The target was a nicotinamide-nucleotide amidohydrolase family protein from an Actinomycetes bacterium.

Target sequence: MSNALFEQLLTDLEAHHYKLAIAESLTGGLLSSNFVSVTGASSVYLGSVIAYQDSVKQNLLGVSSQLLEQKGAVSSEVAIAMAAGATSLFSRETDTPAERIVALATTGMASPADESAASGGSEAKPAGLVFVAVQLPGREAQCLQLNLAGGRNQVREAAAEAAAYLLQSELQKID

Starting nanobody, numbered sequentially along the chain: DVQLQASGGGSVQAGGSLRLSCVASQNIRSFYVMGWYRQVPGSQRERVALIGKYWIYYAGSVEGRFTISRDNAKNSIYLQMNNLKPEDSAVYYCRAYKRNSYWGQGTQVTVSS

Predicted starting complex, target first:
Amino acid sequence: MSNALFEQLLTDLEAHHYKLAIAESLTGGLLSSNFVSVTGASSVYLGSVIAYQDSVKQNLLGVSSQLLEQKGAVSSEVAIAMAAGATSLFSRETDTPAERIVALATTGMASPADESAASGGSEAKPAGLVFVAVQLPGREAQCLQLNLAGGRNQVREAAAEAAAYLLQSELQKID
Amino acid sequence: DVQLQASGGGSVQAGGSLRLSCVASQNIRSFYVMGWYRQVPGSQRERVALIGKYWIYYAGSVEGRFTISRDNAKNSIYLQMNNLKPEDSAVYYCRAYKRNSYWGQGTQVTVSS
Repeated sequence: MSNALFEQLLTDLEAHHYKLAIAESLTGGLLSSNFVSVTGASSVYLGSVIAYQDSVKQNLLGVSSQLLEQKGAVSSEVAIAMAAGATSLFSRETDTPAERIVALATTGMASPADESAASGGSEAKPAGLVFVAVQLPGREAQCLQLNLAGGRNQVREAAAEAAAYLLQSELQKID
Repeated sequence: DVQLQASGGGSVQAGGSLRLSCVASQNIRSFYVMGWYRQVPGSQRERVALIGKYWIYYAGSVEGRFTISRDNAKNSIYLQMNNLKPEDSAVYYCRAYKRNSYWGQGTQVTVSS
């Protein structure tokens, strides 16, 4: 992933006086790591939750158990709820007004092994199915559903790239 | 600076096909993302299909019917639109993302029932 893209995103966020919070599942910190790789990220980046288990999505990000049961963790609804949860968590924990926080979220099926972990009889979520979401303050959350090819780590890298694009796209709407 | 030229629109009966092309004035390998948006009068432009370095996105309403592709040698992206429906009627715009984003001029697609 190009460092130049993440540098540009941090510059744009700072110009709008925004802070950044991230909720990751399948990307396991890869999205956050790309932002942190940029010198000066701390002026914008607040932190992340790597909500790999459903209980972490519930307990740290406030994703409802009903939503997880009805839609599954790999869904647009859960991705959007994870982003909202990241805003709430970091607003509270860093004493930053929520209207100053932009949130990103990633959730998805990185590989066939993740598919086989799903309970039998439930809706199948195929490997490569990924949702990335962005929530800008005062605006409707946006989410992309992706059907990614490649192995586990290629899917994780593509998910992080798509999340970065979605943030860029939404920031350019408010310029 | 960056110019995007979209073409290939036209009129077609429902169930038909069209292929849109977008040619860039500079090397498309330099863009993070390129893609297609569409707009019905009175509405905002909506994402139709996007192509990144390692990923492709399709709007749910077109998945399975539309295919985006990229030809670096021709500095072009394409949108193959199969099994067209009246709901696909819109002005289609090419977009490219780098430090800034750039829009092409629209090309009209009209699908008759």

All structures and binding outcomes here were predicted from models of the nanobody–target complex, and none was measured.

## Mutant 1: V33A/L50V/Y57Q

With V33A/L50V/Y57Q, predicted affinity fell far below that of the starting design, which remained the template. The binder's V33 (CDR1) and L50 (CDR2) had rested against target Y165, and its Y57 (CDR2) against target L144 and L146. The mutant could not be placed reliably, perhaps because all three substitutions removed nonpolar surface facing these residues.

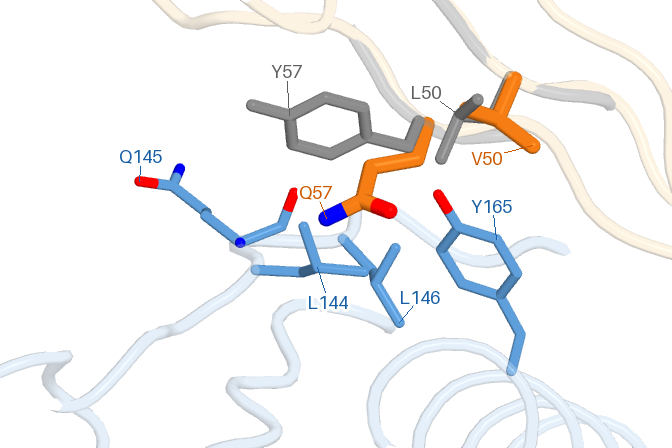
Y57Q and L50V overlaid on the template's pose near target L144, L146 and Y165, with old side chains gray, new ones orange and target residues blue. Throughout, dashed lines are the polar contacts of just the one model drawn; only those that persist from model to model count as bonds in the text.

## Mutant 2: V33L/K98T

V33L/K98T outperformed the template in silico and replaced it. Leucine kept valine's contact with target Y165, and T98 in CDR3 kept a hydrogen bond to target Q168 that used the backbone and so did not require lysine. Binder Y32 gained contacts with target E161, Y165 and Q168, while framework R47 lost its salt bridge to target E170. These shifts did not clearly explain the gain.

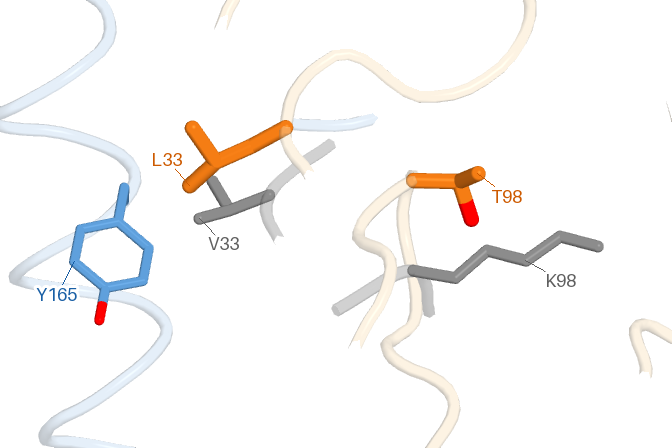
K98T and V33L, shown with target Y165.

## Mutant 3: Y32F/Y54K/W55F

Computed binding went up with Y32F/Y54K/W55F, which became the template. In CDR2, Y54 had only grazed the target, whereas K54 formed a salt bridge with target E157, lay along A158 and E161, and hydrogen-bonded to E161 through its backbone. Lysine plausibly suited this acidic stretch of helix. F55 filled much the same site as tryptophan, among target L146, A162 and Y165, and F32 settled against target A4 and L5. No single substitution could be credited.

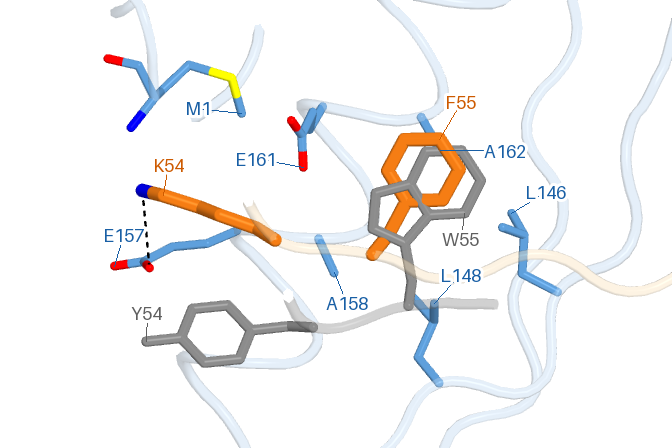
W55F and Y54K beside target L146, E157, A158, E161 and A162.

## Mutant 4: K53N/K54L/Y97D

K53N/K54L/Y97D was much less likely to bind, by the model, and was dropped. N53 preserved a backbone hydrogen bond to target E161, but L54, though still lying along the helix, could not pair with target E157. In CDR3, Y97 had covered target Y165, Q168, S169 and Q172, and the short, charged aspartate hardly reached that surface. Either loss could have contributed.

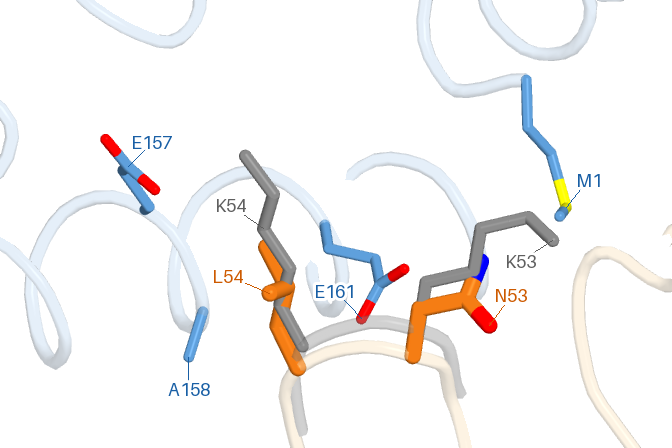
K54L and K53N near target E157, A158 and E161.

## Mutant 5: F32N/I56K/Y97F

Predicted affinity decreased sharply for F32N/I56K/Y97F, so the template stayed. N32 left the nonpolar patch at target A4 and L5 for Y165. F97 kept target S169 and Q172 but lost Y165 and Q168, and K56, like isoleucine, made little contact. Binder R47 and S101 also lost hydrogen bonds to target S169 and Q172, suggesting a general loosening along this helix.

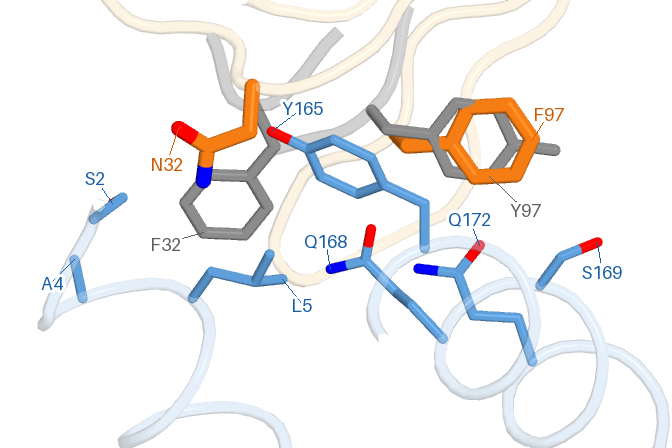
F32N and Y97F with target A4, L5, Y165, Q168, S169 and Q172.

## Mutant 6: K53H/Y97M

K53H/Y97M left computed binding about the same and was not carried forward. H53 retained the backbone hydrogen bond to target E161. Methionine covered target Y165, Q168 and S169, missing Q172, so a long, flexible side chain seemed able to stand in for the ring. The same R47 and S101 hydrogen bonds disappeared as in mutant 5, this time without an evident net cost.

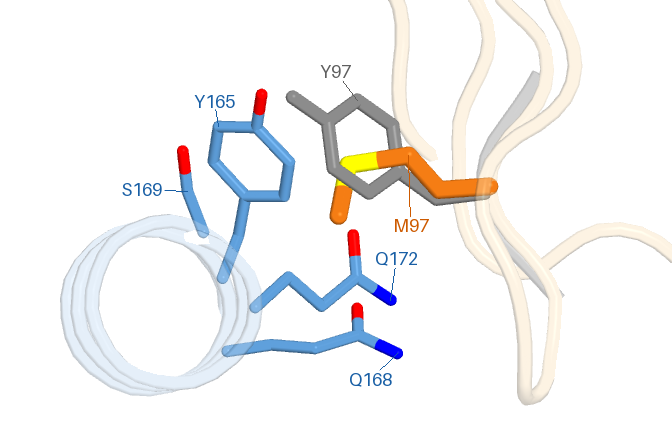
Y97M beside target Y165, Q168, S169 and Q172.

## Mutant 7: L33V/Y97N

The model rated L33V/Y97N more likely to bind, and it became the template. Restored V33 still touched target Y165. N97 kept a contact with Y165 and traded the ring's broader coverage for hydrogen bonds to target Q168 and Q172. A neutral amide can both donate and accept hydrogen bonds, which may have suited these glutamines, although its effect was not separated from that of L33V.

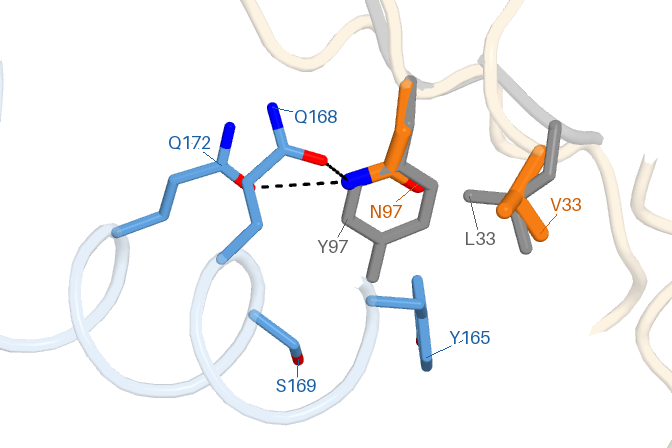
Y97N and L33V with target Y165, Q168, S169 and Q172.

## Mutant 8: F32R/Y57N/R99K

F32R/Y57N/R99K badly underperformed in silico and was discarded. In the template, F32 had met target A4 and L5, Y57 had covered the target strand from L144 to L146, and R99 in CDR3 had hydrogen-bonded to target Q8. No dependable complex emerged for the mutant. Putting charged or polar groups in place of two rings that faced nonpolar residues was a plausible cause.

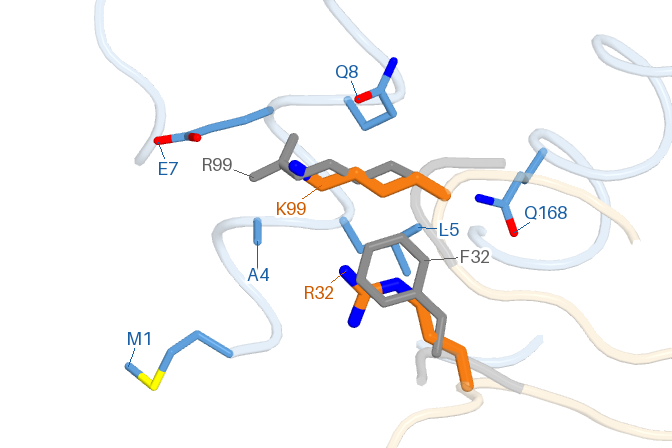
F32R and R99K near target A4, L5 and Q8.

## Mutant 9: F55W/R99N/N100G

Computed binding went down steeply with F55W/R99N/N100G, and the template was kept. Although larger, W55 lost phenylalanine's contacts with target L146 and A158. N99 held target Q8 only through its backbone, where arginine had also lain against it, and position 100 remained peripheral. Binder R47 lost its hydrogen bond to target Y165 as well, so the cost may have been spread across the interface.

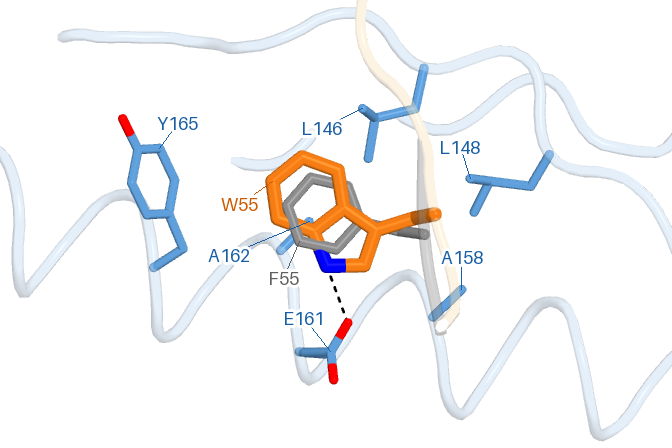
F55W among target L146, A158, E161, A162 and Y165.

## Mutant 10: G52S/Y57W

For G52S/Y57W, predicted affinity dropped substantially, and neither substitution was retained. S52 in CDR2 gained a hydrogen bond to target E161, while W57 kept target L144 and L146 and bonded to the backbone of Q145. However, binder K53 lost its backbone bond to E161, and R47 lost its contact with L144 and its bond to Y165. The added bulk may have displaced these neighbors.

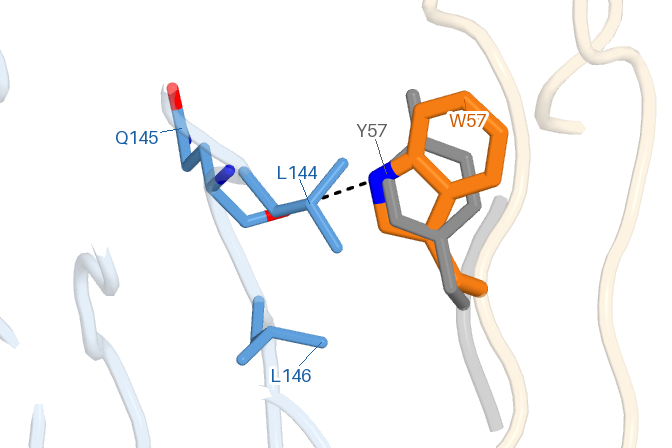
Y57W beside target L144, Q145 and L146.

## Mutant 11: V33E/Y57T

V33E/Y57T came out far less likely to bind in the model, leaving the template in place. Its position on the target was uncertain, so its contacts could not be read. Glutamate introduced a charge where valine had met the ring of target Y165, and threonine was probably too short to span target L144 to L146 as tyrosine had.

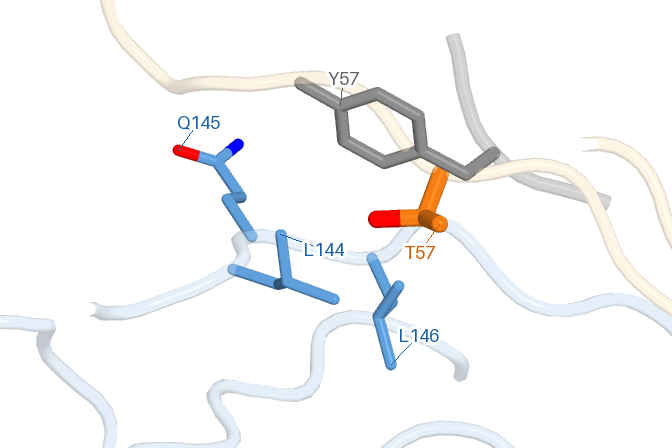
Y57T near target L144, Q145 and L146.

## Mutant 12: F32Y/K54Y/F55W

F32Y/K54Y/F55W, which reversed mutant 3, underperformed by a wide margin in silico and was set aside. Y32 kept target L5 but lost A4. Y54 gave up the salt bridge to target E157 and only brushed the helix, and W55 lost its contacts with target E161. This supported the value of F32, K54 and F55 as a group without singling one out.

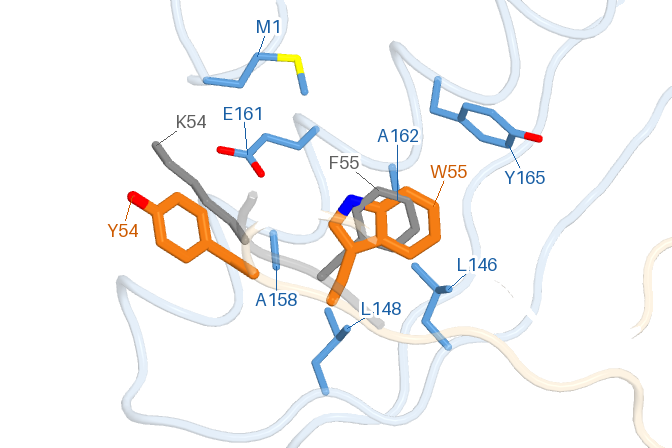
F55W and K54Y with target L146, A158, E161, A162 and Y165.

## Mutant 13: F32L/N97A

A large decrease in predicted affinity followed F32L/N97A, so the template was unchanged. Leucine reached target L5 but not A4. Alanine still touched target Y165 but had no side-chain groups to hydrogen-bond with Q168 and Q172. Framework R95 gained a bond to Y165 as R47 lost its own, an exchange that apparently did not make up for the smaller side chains.

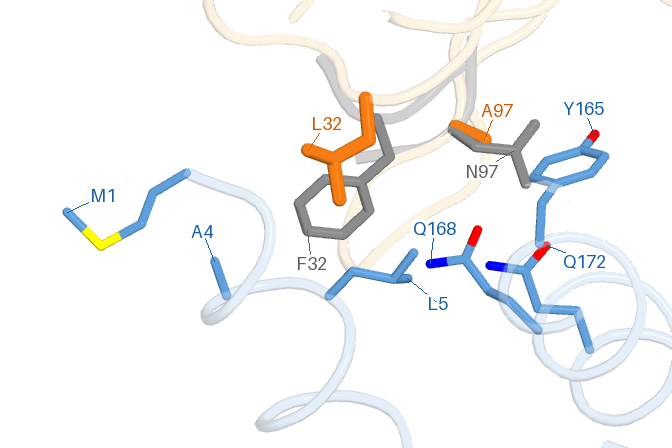
F32L and N97A near target A4, L5, Y165, Q168 and Q172.

## Mutant 14: L50M/I56Y/N97Y

L50M/I56Y/N97Y raised computed binding and took over as the template. M50 maintained the contact with target Y165. Where I56 had made little contact, Y56 lay against target L148 and hydrogen-bonded to the backbone of A149, extending CDR2's reach. Y97 again covered target Y165, Q168, S169 and Q172, and bonded to S169. Binder F32 also gained target Q8, and S101 regained Q172. The broader interface probably helped, though the substitutions were not tested separately.

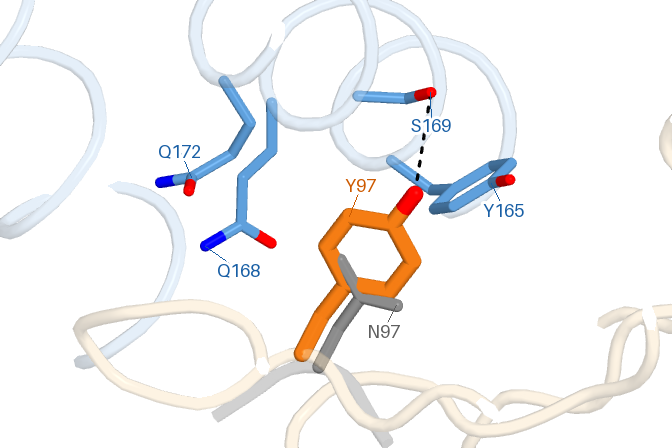
N97Y beside target Y165, Q168, S169 and Q172.

## Mutant 15: Y56F/Y97R

By the model, Y56F/Y97R was far less likely to bind, and it was not adopted. Lacking the hydroxyl, F56 touched target A149 without hydrogen-bonding to it and lost L148. R97 bonded to target Q168 and S169 but no longer touched Y165. Every better-performing or equivalent variant at position 97 had kept that contact, although alanine suggested it was not sufficient.

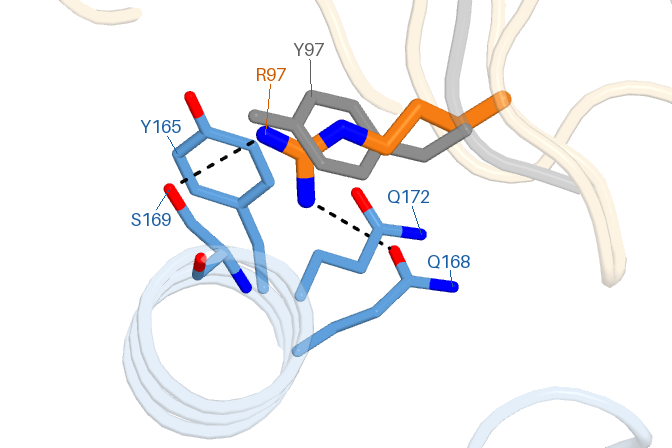
Y97R with target Y165, Q168, S169 and Q172.

## Mutant 16: V33I/K54R/Y57R

Predicted affinity was much lower for V33I/K54R/Y57R, and the template stood. The model found no convincing way to seat the mutant. V33I, facing target Y165, and K54R, facing target E157, were chemically conservative, whereas Y57R put a charge where a ring had met target L144. That made Y57R the likeliest cause, though it was not isolated.

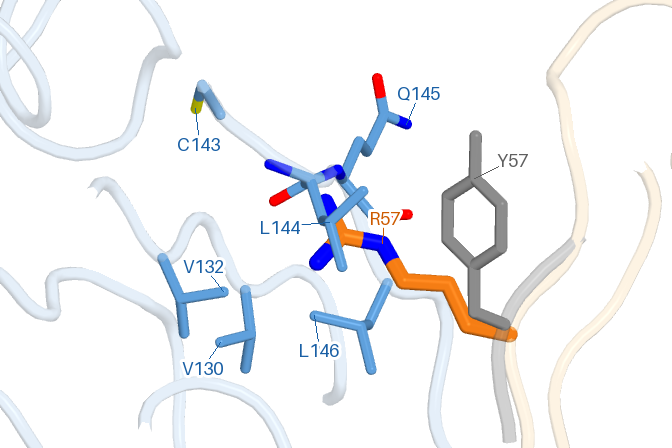
Y57R overlaid on the template's pose near target L144, Q145 and L146.

## Mutant 17: F32Y/F55I/N100R

F32Y/F55I/N100R performed far below the template in silico and was rejected. It too lacked a trustworthy modeled complex. Isoleucine removed the ring that had sat among target A158, E161, A162 and Y165, Y32 added a hydroxyl near target A4, L5 and Q8, and R100 added charge at the interface's edge. Their separate effects remained unknown.

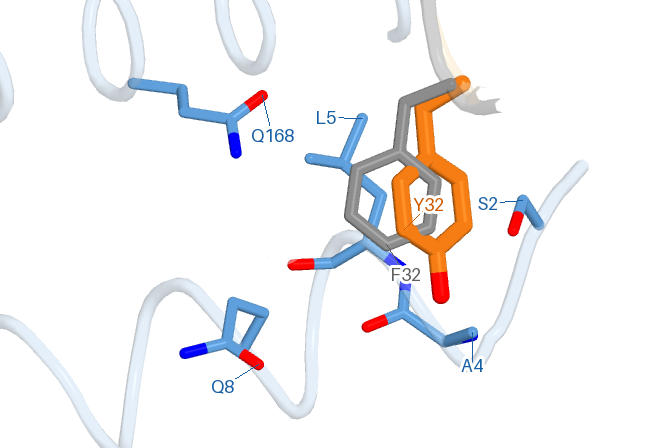
F32Y overlaid on the template's pose near target A4, L5 and Q8.

## What the predictions favored

The best design was mutant 14, which carried Y32F/L50M/Y54K/W55F/I56Y/K98T relative to the start. It far outperformed the starting design in silico, and its interface was modeled with confidence.

Final sequence: DVQLQASGGGSVQAGGSLRLSCVASQNIRSFFVMGWYRQVPGSQRERVAMIGKKFYYYAGSVEGRFTISRDNAKNSIYLQMNNLKPEDSAVYYCRAYTRNSYWGQGTQVTVSS

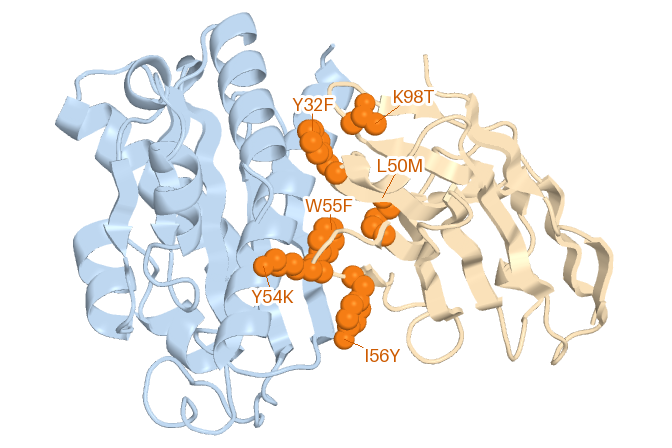
The whole final complex, with the target pale blue, the binder pale orange and side chains that differ from the start as orange spheres.

The modeled interface centered on the target helix from E157 to Q172, especially Y165. The predictions favored surrounding that tyrosine with nonpolar binder side chains (valine or leucine at 33, leucine or methionine at 50, phenylalanine at 55), with framework Y37 and R47 supplying hydrogen bonds. At the helix's acidic end, they favored lysine at binder 54, paired with target E157. Farther along, binder 97 did best touching Y165 while also engaging Q168 and its neighbors, as tyrosine, asparagine and methionine did.

On the flanks, the predictions favored binder tyrosines at 57 and 56, facing target L144 and L148/A149, and phenylalanine at 32 against target A4 and L5, with R99 reaching target Q8. Binder 53 and 98 bonded through their backbones and tolerated the changes seen in mutants 6 and 2.

Because substitutions always came in groups, the warnings were patterns rather than isolated effects. The predictions disfavored every replacement of Y57, every departure from F32, K54 or F55 once they were in place, alanine or glutamate at 33, and aspartate, arginine, alanine or phenylalanine at 97. They also argued against accepting a new hydrogen bond at the expense of established contacts around target E161 and Y165.